The target is an AraC family transcriptional regulator from a Bacteroidales bacterium.

Target sequence: MTKLYSKVLGLMEEKRPWLDGDFCVGQLAKRLFCSRSVLSKTINICSGHNFRWLVNYYRIIYAAALMKKDPYMKIEEVAKLSGFNTLPTFNSAFKLMMKERPSEYMARVREATLPRRLPSMSRGLRP

Starting nanobody, numbered sequentially: QVQLQESGGGLVQAGGSLRLSCAASGNIFFLFIMGWYRQAPGKEREFVAAITSRGVANYADSVKGRFTISRDNAKNTVYLQMNSLKPEDTAVYYCASPLRLYWGQGTQVTVSS

This is the structural model for those sequences.
């Protein structure tokens, strides 16, 4: 069981199949040469969550990283690039997992990257 | 956002032991799965071990039976107990979040003959 779960995590990390909005447990089972039942049981026991939760976990982490890399990207585009088919589904998953709305998170990231937090180098004496 | 800080590396003789620590801070969502990777000189980073917040661990074949990953969820700290160390375990060891999007600075482990 832990050997199969290790393969699940490896595939999620390396191949990122969850970026495909149609990614499903059947496709994962096919790639890992196991039954859907064994796979679902393994994910539940080893992670404490179902397949859909695990997929959204990776998608939301990826979305947060995209927002940090480009805090001016449109939220609709972040959702699409992260594997969500609809914006409402993205918004619900993001809020559930991050405990804030995507817009609130992105605003915090933008504020943290503002250059006006440091004195201007064009003013005053330069060493 | 997540900050990771490794510690506990050093020089040890073959057959010896070391315990690495990774102090993590930031959004607990990113800390659900934590892992250790290592990079030897001239090689790519390789997976060593990972652990879920439920304590379910998995290991690379090369370290099974010698290394133990554990975590203290109250302290947001992940540990790697390394026993029966071999010269080929010499590497910089990195703590990492999922998707390897956040890495610590690394801690050097050197195993002498």
């Amino acid at each position: 069981m832990t050997k199969l779960y290790s393969k699940v995590l490896g595939l999620m990390e390396e191949k990122r199949p969850w970026l495909d909005g149609d990614f499903c447990v059947g496709q994962l089972a096919k790639r890992l040469f196991c039954s859907r039942s064994v796979l679902s049981k393994t994910i539940n026991i080893c992670s404490g969550h179902n397949f859909r939760w695990l997929v959204n976990y990776y998608r939301i982490i990826y979305a947060a990283a995209l927002m940090k890399k480009d805090p001016y990207m449109k939220i609709e585009e972040v959702a699409k690039l992260s594997g969500f088919n609809t914006l409402p589904t993205f918004n619900s998953a993001f809020k559930l997992m991050m405990k804030e709305r995507p817009s609130e998170y992105m605003a915090r990231v933008r504020e943290a990257t503002l250059p006006r937090r440091l004195p201007s180098m064009s003013r005053g004496l330069r060493p | 956002q997540v900050q990771l800080q490794e510690s506990g590396g050093g020089l040890v003789q073959a057959g010896g032991s070391l315990r690495l620590s990774c102090a993590a801070s930031g959004n607990i969502f990113f800390l659900f799965i934590m892992g250790w990777y290592r990079q030897a000189p001239g090689k790519e980073r390789e997976f060593v071990a990972a652990i879920t917040s439920r304590g379910v661990a998995n290991y690379a074949d090369s370290v099974k039976g010698r290394f133990t990953i554990s975590r203290d969820n109250a302290k947001n700290t992940v540990y790697l107990q390394m026993n029966s160390l071999k010269p080929e375990d010499t590497a910089v060891y990195y703590c990492a979040s999922p998707l390897r999007l956040y890495w610590g600075q690394g801690t050097q482990v050197t195993v002498s003959s």

All structures here are computer models, and their effects on binding are predicted, not measured.

## Phe32 and Ile33

Binder Phe32 lies against target Ser47, His49, Trp53 and Tyr57, and binder Ile33 makes a backbone hydrogen bond to that tyrosine. What happens with Phe32 to Ser and Ile33 to Tyr?

The variant is predicted to be very harmful. No reliable pose emerges, so contacts cannot show which mutation is responsible.

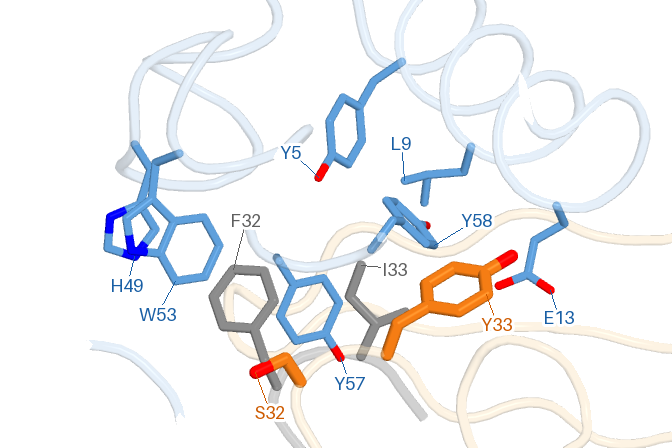
Phe32 to Ser and Ile33 to Tyr, with old side chains gray, new ones orange, and target residues including Trp53 and Tyr57 blue. These views use one predicted model apiece and draw its polar contacts as dashes; the text follows the consensus of the predictions, so the two can differ.

## Phe29 and Leu99

What about Phe29 to Lys with Leu99 to Phe? The original phenylalanine covers target Tyr57, Ile60, Ile61, Met97 and Met98, while the leucine meets target Glu13, Trp18, Tyr58, Ile61 and Tyr62.

This pair is predicted to be deleterious. Lys29 finds no stable partner, perhaps because charge suits that greasy patch poorly, and Phe99 loses a backbone hydrogen bond to target Glu13.

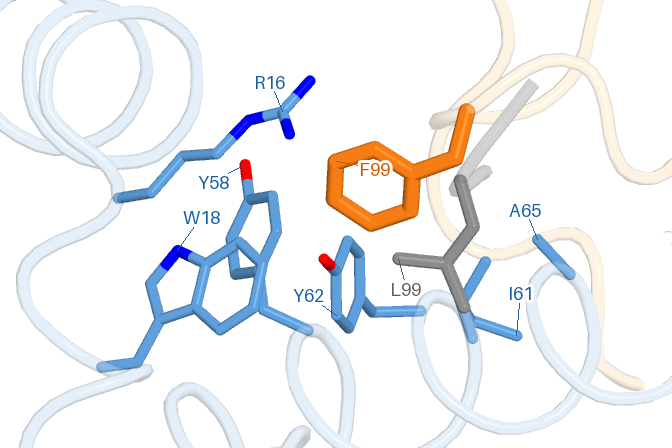
Leu99 to Phe, overlaid near target Trp18, Tyr58 and Tyr62.

## Thr52 and Leu101

Binder Thr52 rests on target Tyr5, and binder Leu101 on target Ala65. How do Thr52 to Ala and Leu101 to Ala fare?

They are predicted to be beneficial and enter the parent sequence, on which later variants build. Both alanines only graze the target, but binder Ile33 and Val56 now reach target Leu9 and Thr2, respectively. Smaller side chains may let their neighbors settle closer.

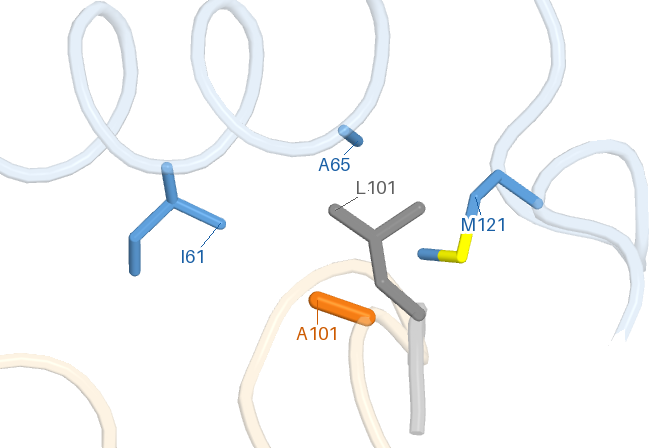
Leu101 to Ala beside target Ile61 and Ala65.

## Asn58

Binder Asn58 now just brushes target Ser6. What does Asn58 to Arg do?

It is predicted to be helpful and is carried forward. Arginine lies along target Leu9 and Gly10 and forms a salt bridge with Glu14, so both reach and charge may contribute.

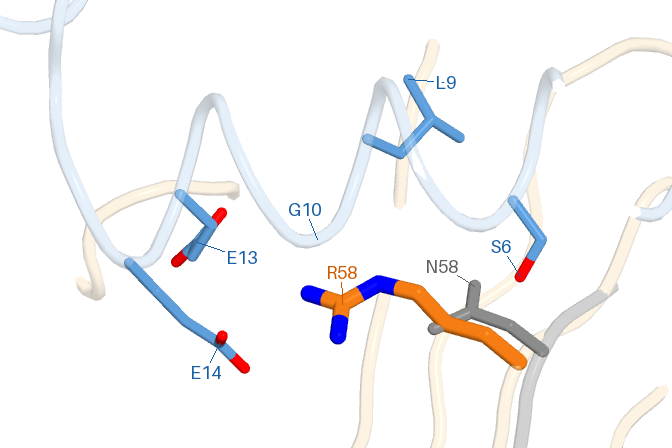
Asn58 to Arg near target Leu9, Gly10 and Glu14.

## Arg54 and Ala101

Binder Arg54 hydrogen-bonds to the backbone of target Ile45 and touches Cys46 and Ser47, while binder Ala101 skims target Ile61 and Ala65. What follows from Arg54 to Met and Ala101 to Leu?

The predicted effect is harmful. Leucine sits against both its target neighbors, but methionine retains only target Ser47, and binder Ile33 loses target Tyr57. The lost hydrogen bonds probably outweigh the added packing.

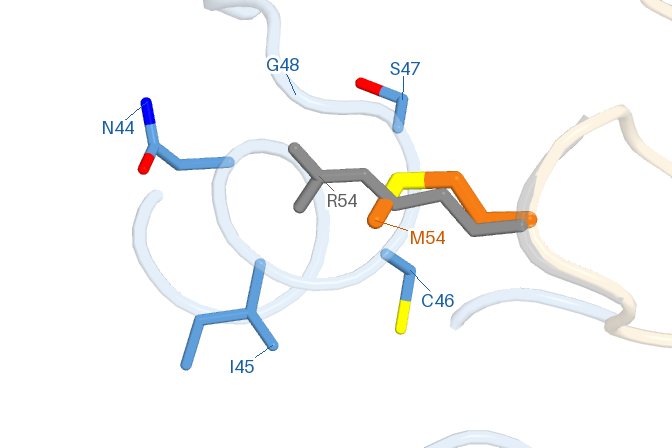
Arg54 to Met beside target Ile45, Cys46 and Ser47.

## Ile33

Does Ile33 to Leu matter, where isoleucine touches target Leu9 and Tyr57?

This mutation is predicted to be deleterious. Leucine keeps those contacts and adds target Tyr58, while binder Arg58 slips off target Gly10. These small shifts do not clearly explain the result.

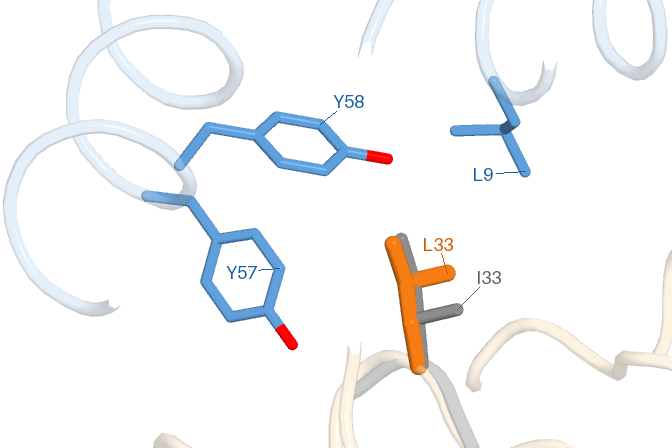
Ile33 to Leu among target Leu9, Tyr57 and Tyr58.

## Asn27 and Tyr102

Binder Asn27 hardly reaches target Met98, while binder Tyr102 leans on target Lys68 and hydrogen-bonds to Tyr105. How do Asn27 to Val and Tyr102 to Phe compare?

Together they are predicted to be harmful. Valine stays peripheral, and phenylalanine meets target Ala64 and Lys68. It lacks the hydroxyl that bonds to target Tyr105, a plausible cost, though neither mutation is tested alone.

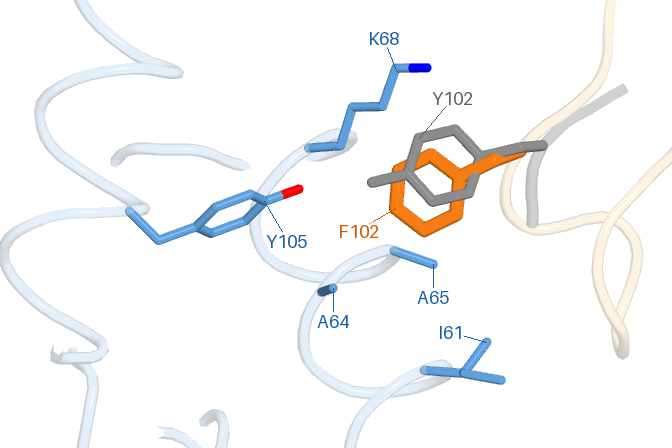
Tyr102 to Phe near target Ala64, Lys68 and Tyr105.

## Arg58

With binder Arg58 spanning target Leu9, Gly10 and Glu14, what comes of Arg58 to His?

Histidine is predicted to be deleterious. It touches only target Ser6 and, being shorter and mostly uncharged, seems unable to replace arginine's packing or salt bridge.

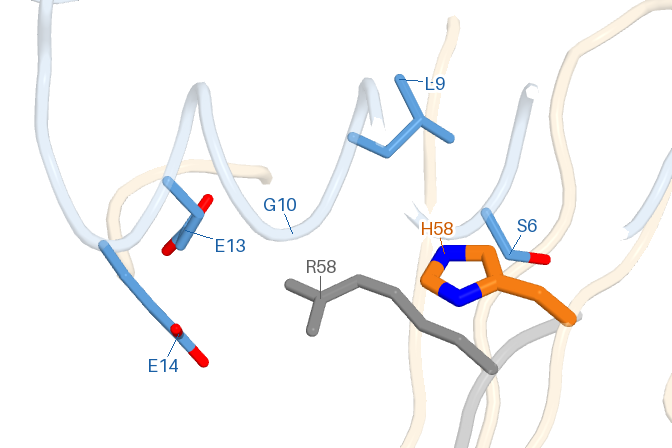
Arg58 to His near target Ser6, Gly10 and Glu14.

## Arg58 and Leu99

Binder Arg58 pairs with target Glu14, and binder Leu99 nestles between target Glu13 and a largely aromatic cluster. What if Arg58 to Ser accompanies Leu99 to Thr?

The combination is predicted to be strongly deleterious. Serine bonds to the target backbone at Ser6 and Gly10 but makes no salt bridge. Thr99 shifts its backbone bond to target Arg16 and loses Ile61 and Tyr62. Reduced coverage at both sites is a likely cause.

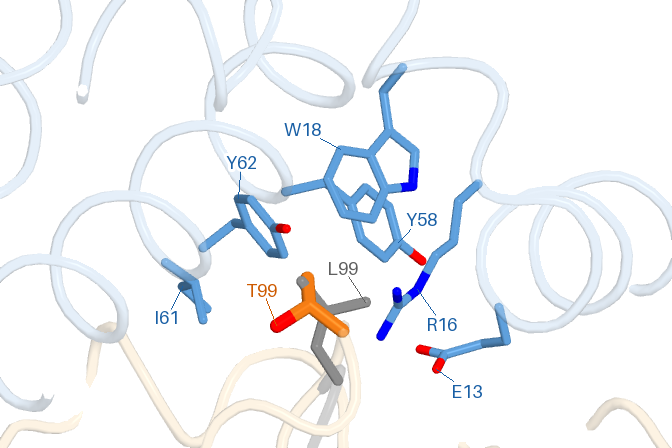
Leu99 to Thr among target Arg16, Trp18 and Tyr58.

## Leu99

How does Leu99 to Gln fare alone, given leucine's contacts with target Glu13, Trp18, Tyr58, Ile61 and Tyr62?

It is predicted to be neutral, and the parent sequence stays. Glutamine gives up both tyrosines but adds hydrogen bonds to target Glu13 and Arg16, which may compensate.

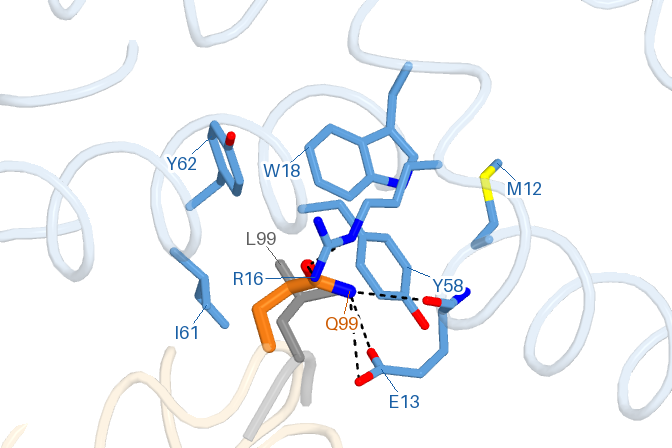
Leu99 to Gln beside target Glu13, Arg16 and Trp18.

## Pro98

Binder Pro98 tucks against target Tyr57, Tyr58 and Ile61. What is the effect of Pro98 to Gln?

The prediction is very harmful. Glutamine hydrogen-bonds to target Tyr58 but leaves Ile61, while binder Ile33 and Tyr37 lose their bonds to target Tyr57 and Glu13, respectively. Proline's compact, rigid ring probably organizes this region.

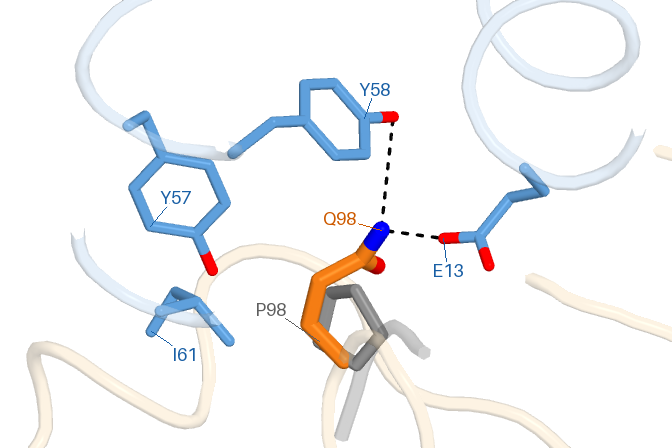
Pro98 to Gln against target Tyr57, Tyr58 and Ile61.

## Ser53 and Ala57

Binder Ser53 has no lasting contact, and binder Ala57 only grazes target Ser6. Do Ser53 to Asn and Ala57 to Thr make a difference?

The pair is predicted to be beneficial and joins the parent sequence. Asn53 hydrogen-bonds to the backbone of target Ser47, and the backbone of Thr57 bonds to target Ser6. Either link could help anchor this loop, CDR2.

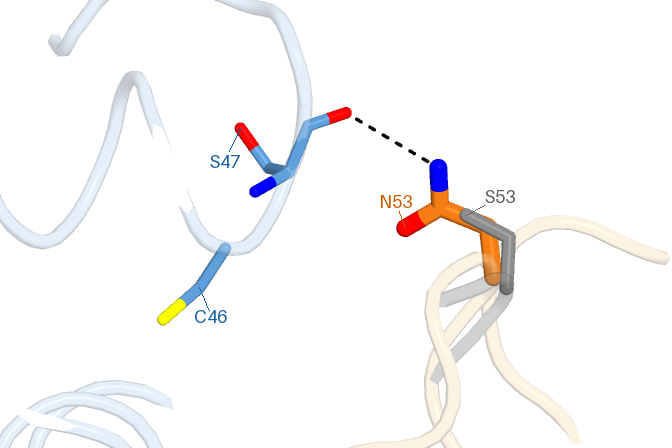
Ser53 to Asn beside target Cys46 and Ser47.

## Arg58 in the new parent sequence

Binder Arg58 now lies along target Ser6, Leu9 and Gly10, without its salt bridge. What does Arg58 to Tyr bring?

Tyrosine is predicted to be highly deleterious. Its ring makes only glancing contact with target Ser6 and Gly10, suggesting that arginine's flexible length matters beyond its charge.

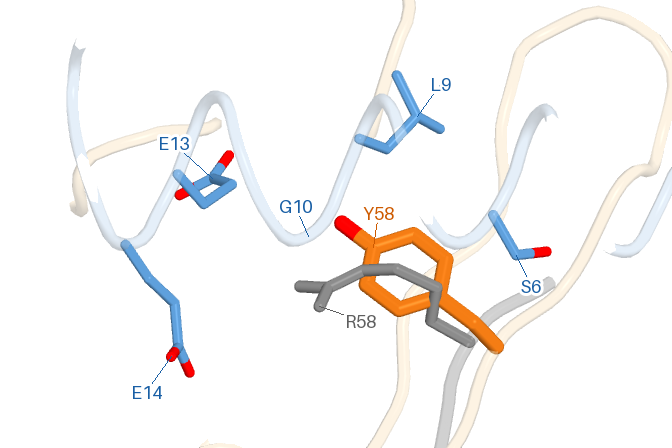
Arg58 to Tyr near target Ser6, Leu9 and Gly10.

## Arg54 and Pro98

What about Arg54 to Val with Pro98 to Thr, where arginine engages target Ile45 through Ser47 and proline meets target Tyr57, Tyr58 and Ile61?

This variant is predicted to be harmful. Valine keeps only target Cys46. Threonine bonds to target Tyr57 but loses Ile61, and binder Ile33 again separates from target Tyr57. New bonds to that tyrosine apparently cannot offset the losses.

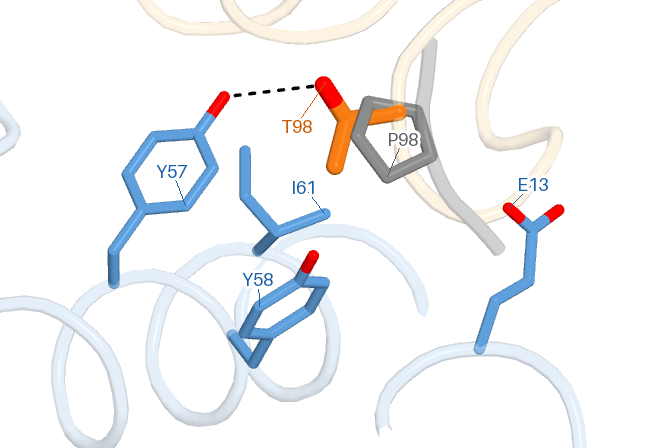
Pro98 to Thr against target Tyr57, Tyr58 and Ile61.

## Phe29 and Leu99 revisited

Binder Phe29 covers the patch around target Ile60 and Met97, and binder Leu99 the cluster around target Trp18. How do Phe29 to Ala and Leu99 to Val turn out?

They are predicted to be harmless but bring no gain and are not kept. Alanine sheds most of the ring's contacts. Val99 retains target Trp18 and Tyr62, and its backbone bonds to target Glu13 and Arg16. Either that compensates, or binder Phe29 matters less than its contacts suggest.

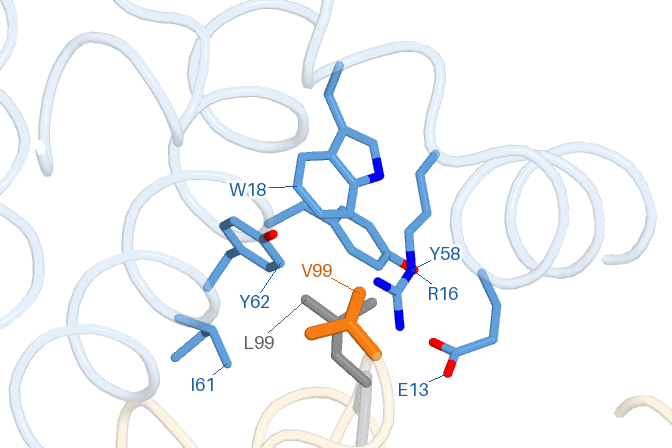
Leu99 to Val among target Glu13, Arg16, Trp18 and Tyr62.

## Arg54 and Leu99

Binder Arg54 bonds to target Ile45, and binder Leu99 sits against target Glu13 and Trp18. What results from Arg54 to Lys and Leu99 to Asp?

The predicted outcome is deleterious. Lysine keeps arginine's packing but not its hydrogen bond. Aspartate forms a salt bridge with target Arg16 yet lies near the negative Glu13. The missing bond, the repulsion or both may be responsible.

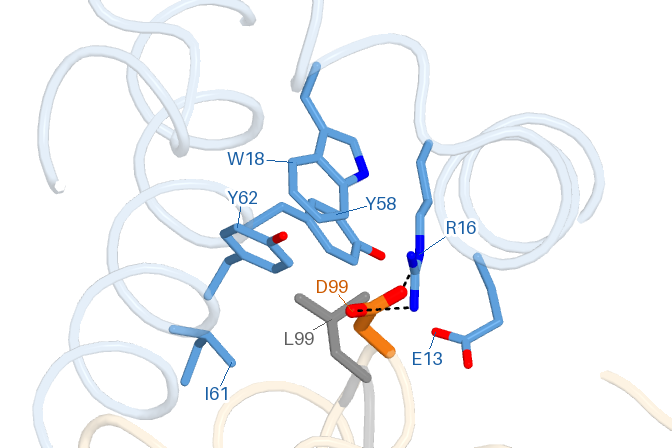
Leu99 to Asp near target Glu13, Arg16 and Trp18.

## What the predictions favor

The best design combines Thr52 to Ala, Ser53 to Asn, Ala57 to Thr, Asn58 to Arg and Leu101 to Ala. Together these are predicted to be strongly beneficial relative to the start, with a confidently modelled interface.

Final sequence: QVQLQESGGGLVQAGGSLRLSCAASGNIFFLFIMGWYRQAPGKEREFVAAIANRGVTRYADSVKGRFTISRDNAKNTVYLQMNSLKPEDTAVYYCASPLRAYWGQGTQVTVSS

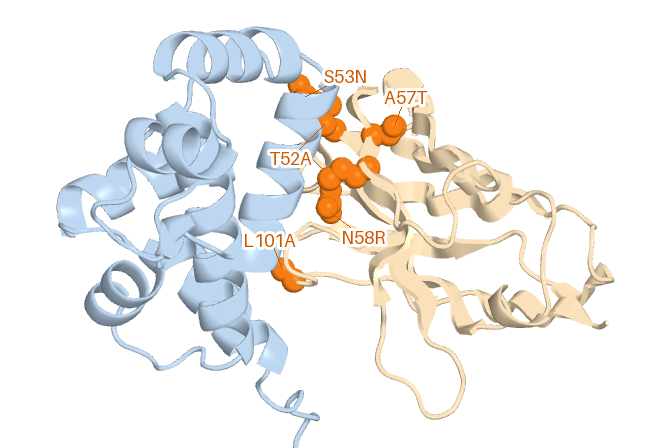
The final complex, with the target pale blue, the binder pale orange and mutated side chains as orange spheres.

The predictions favor a hydrophobic center around target Tyr57, built from binder Ile33, Pro98 and probably Phe32. Along the target helix bearing Leu9, they favor a long, flexible arginine at binder position 58. Paired mutations, which give less certain evidence, support small residues at binder positions 52 and 101 and hydrogen bonding from Asn53, Arg54, Thr57 and Tyr102.

Binder position 99 accepts leucine or glutamine, or valine alongside Ala29. Charges at binder positions 29 and 99 appear only in harmful pairs and deserve caution. Above all, the predictions argue against replacing binder Arg58 with a short or aromatic residue, reshaping Ile33, or trading Pro98 for a polar side chain, even one that adds a hydrogen bond.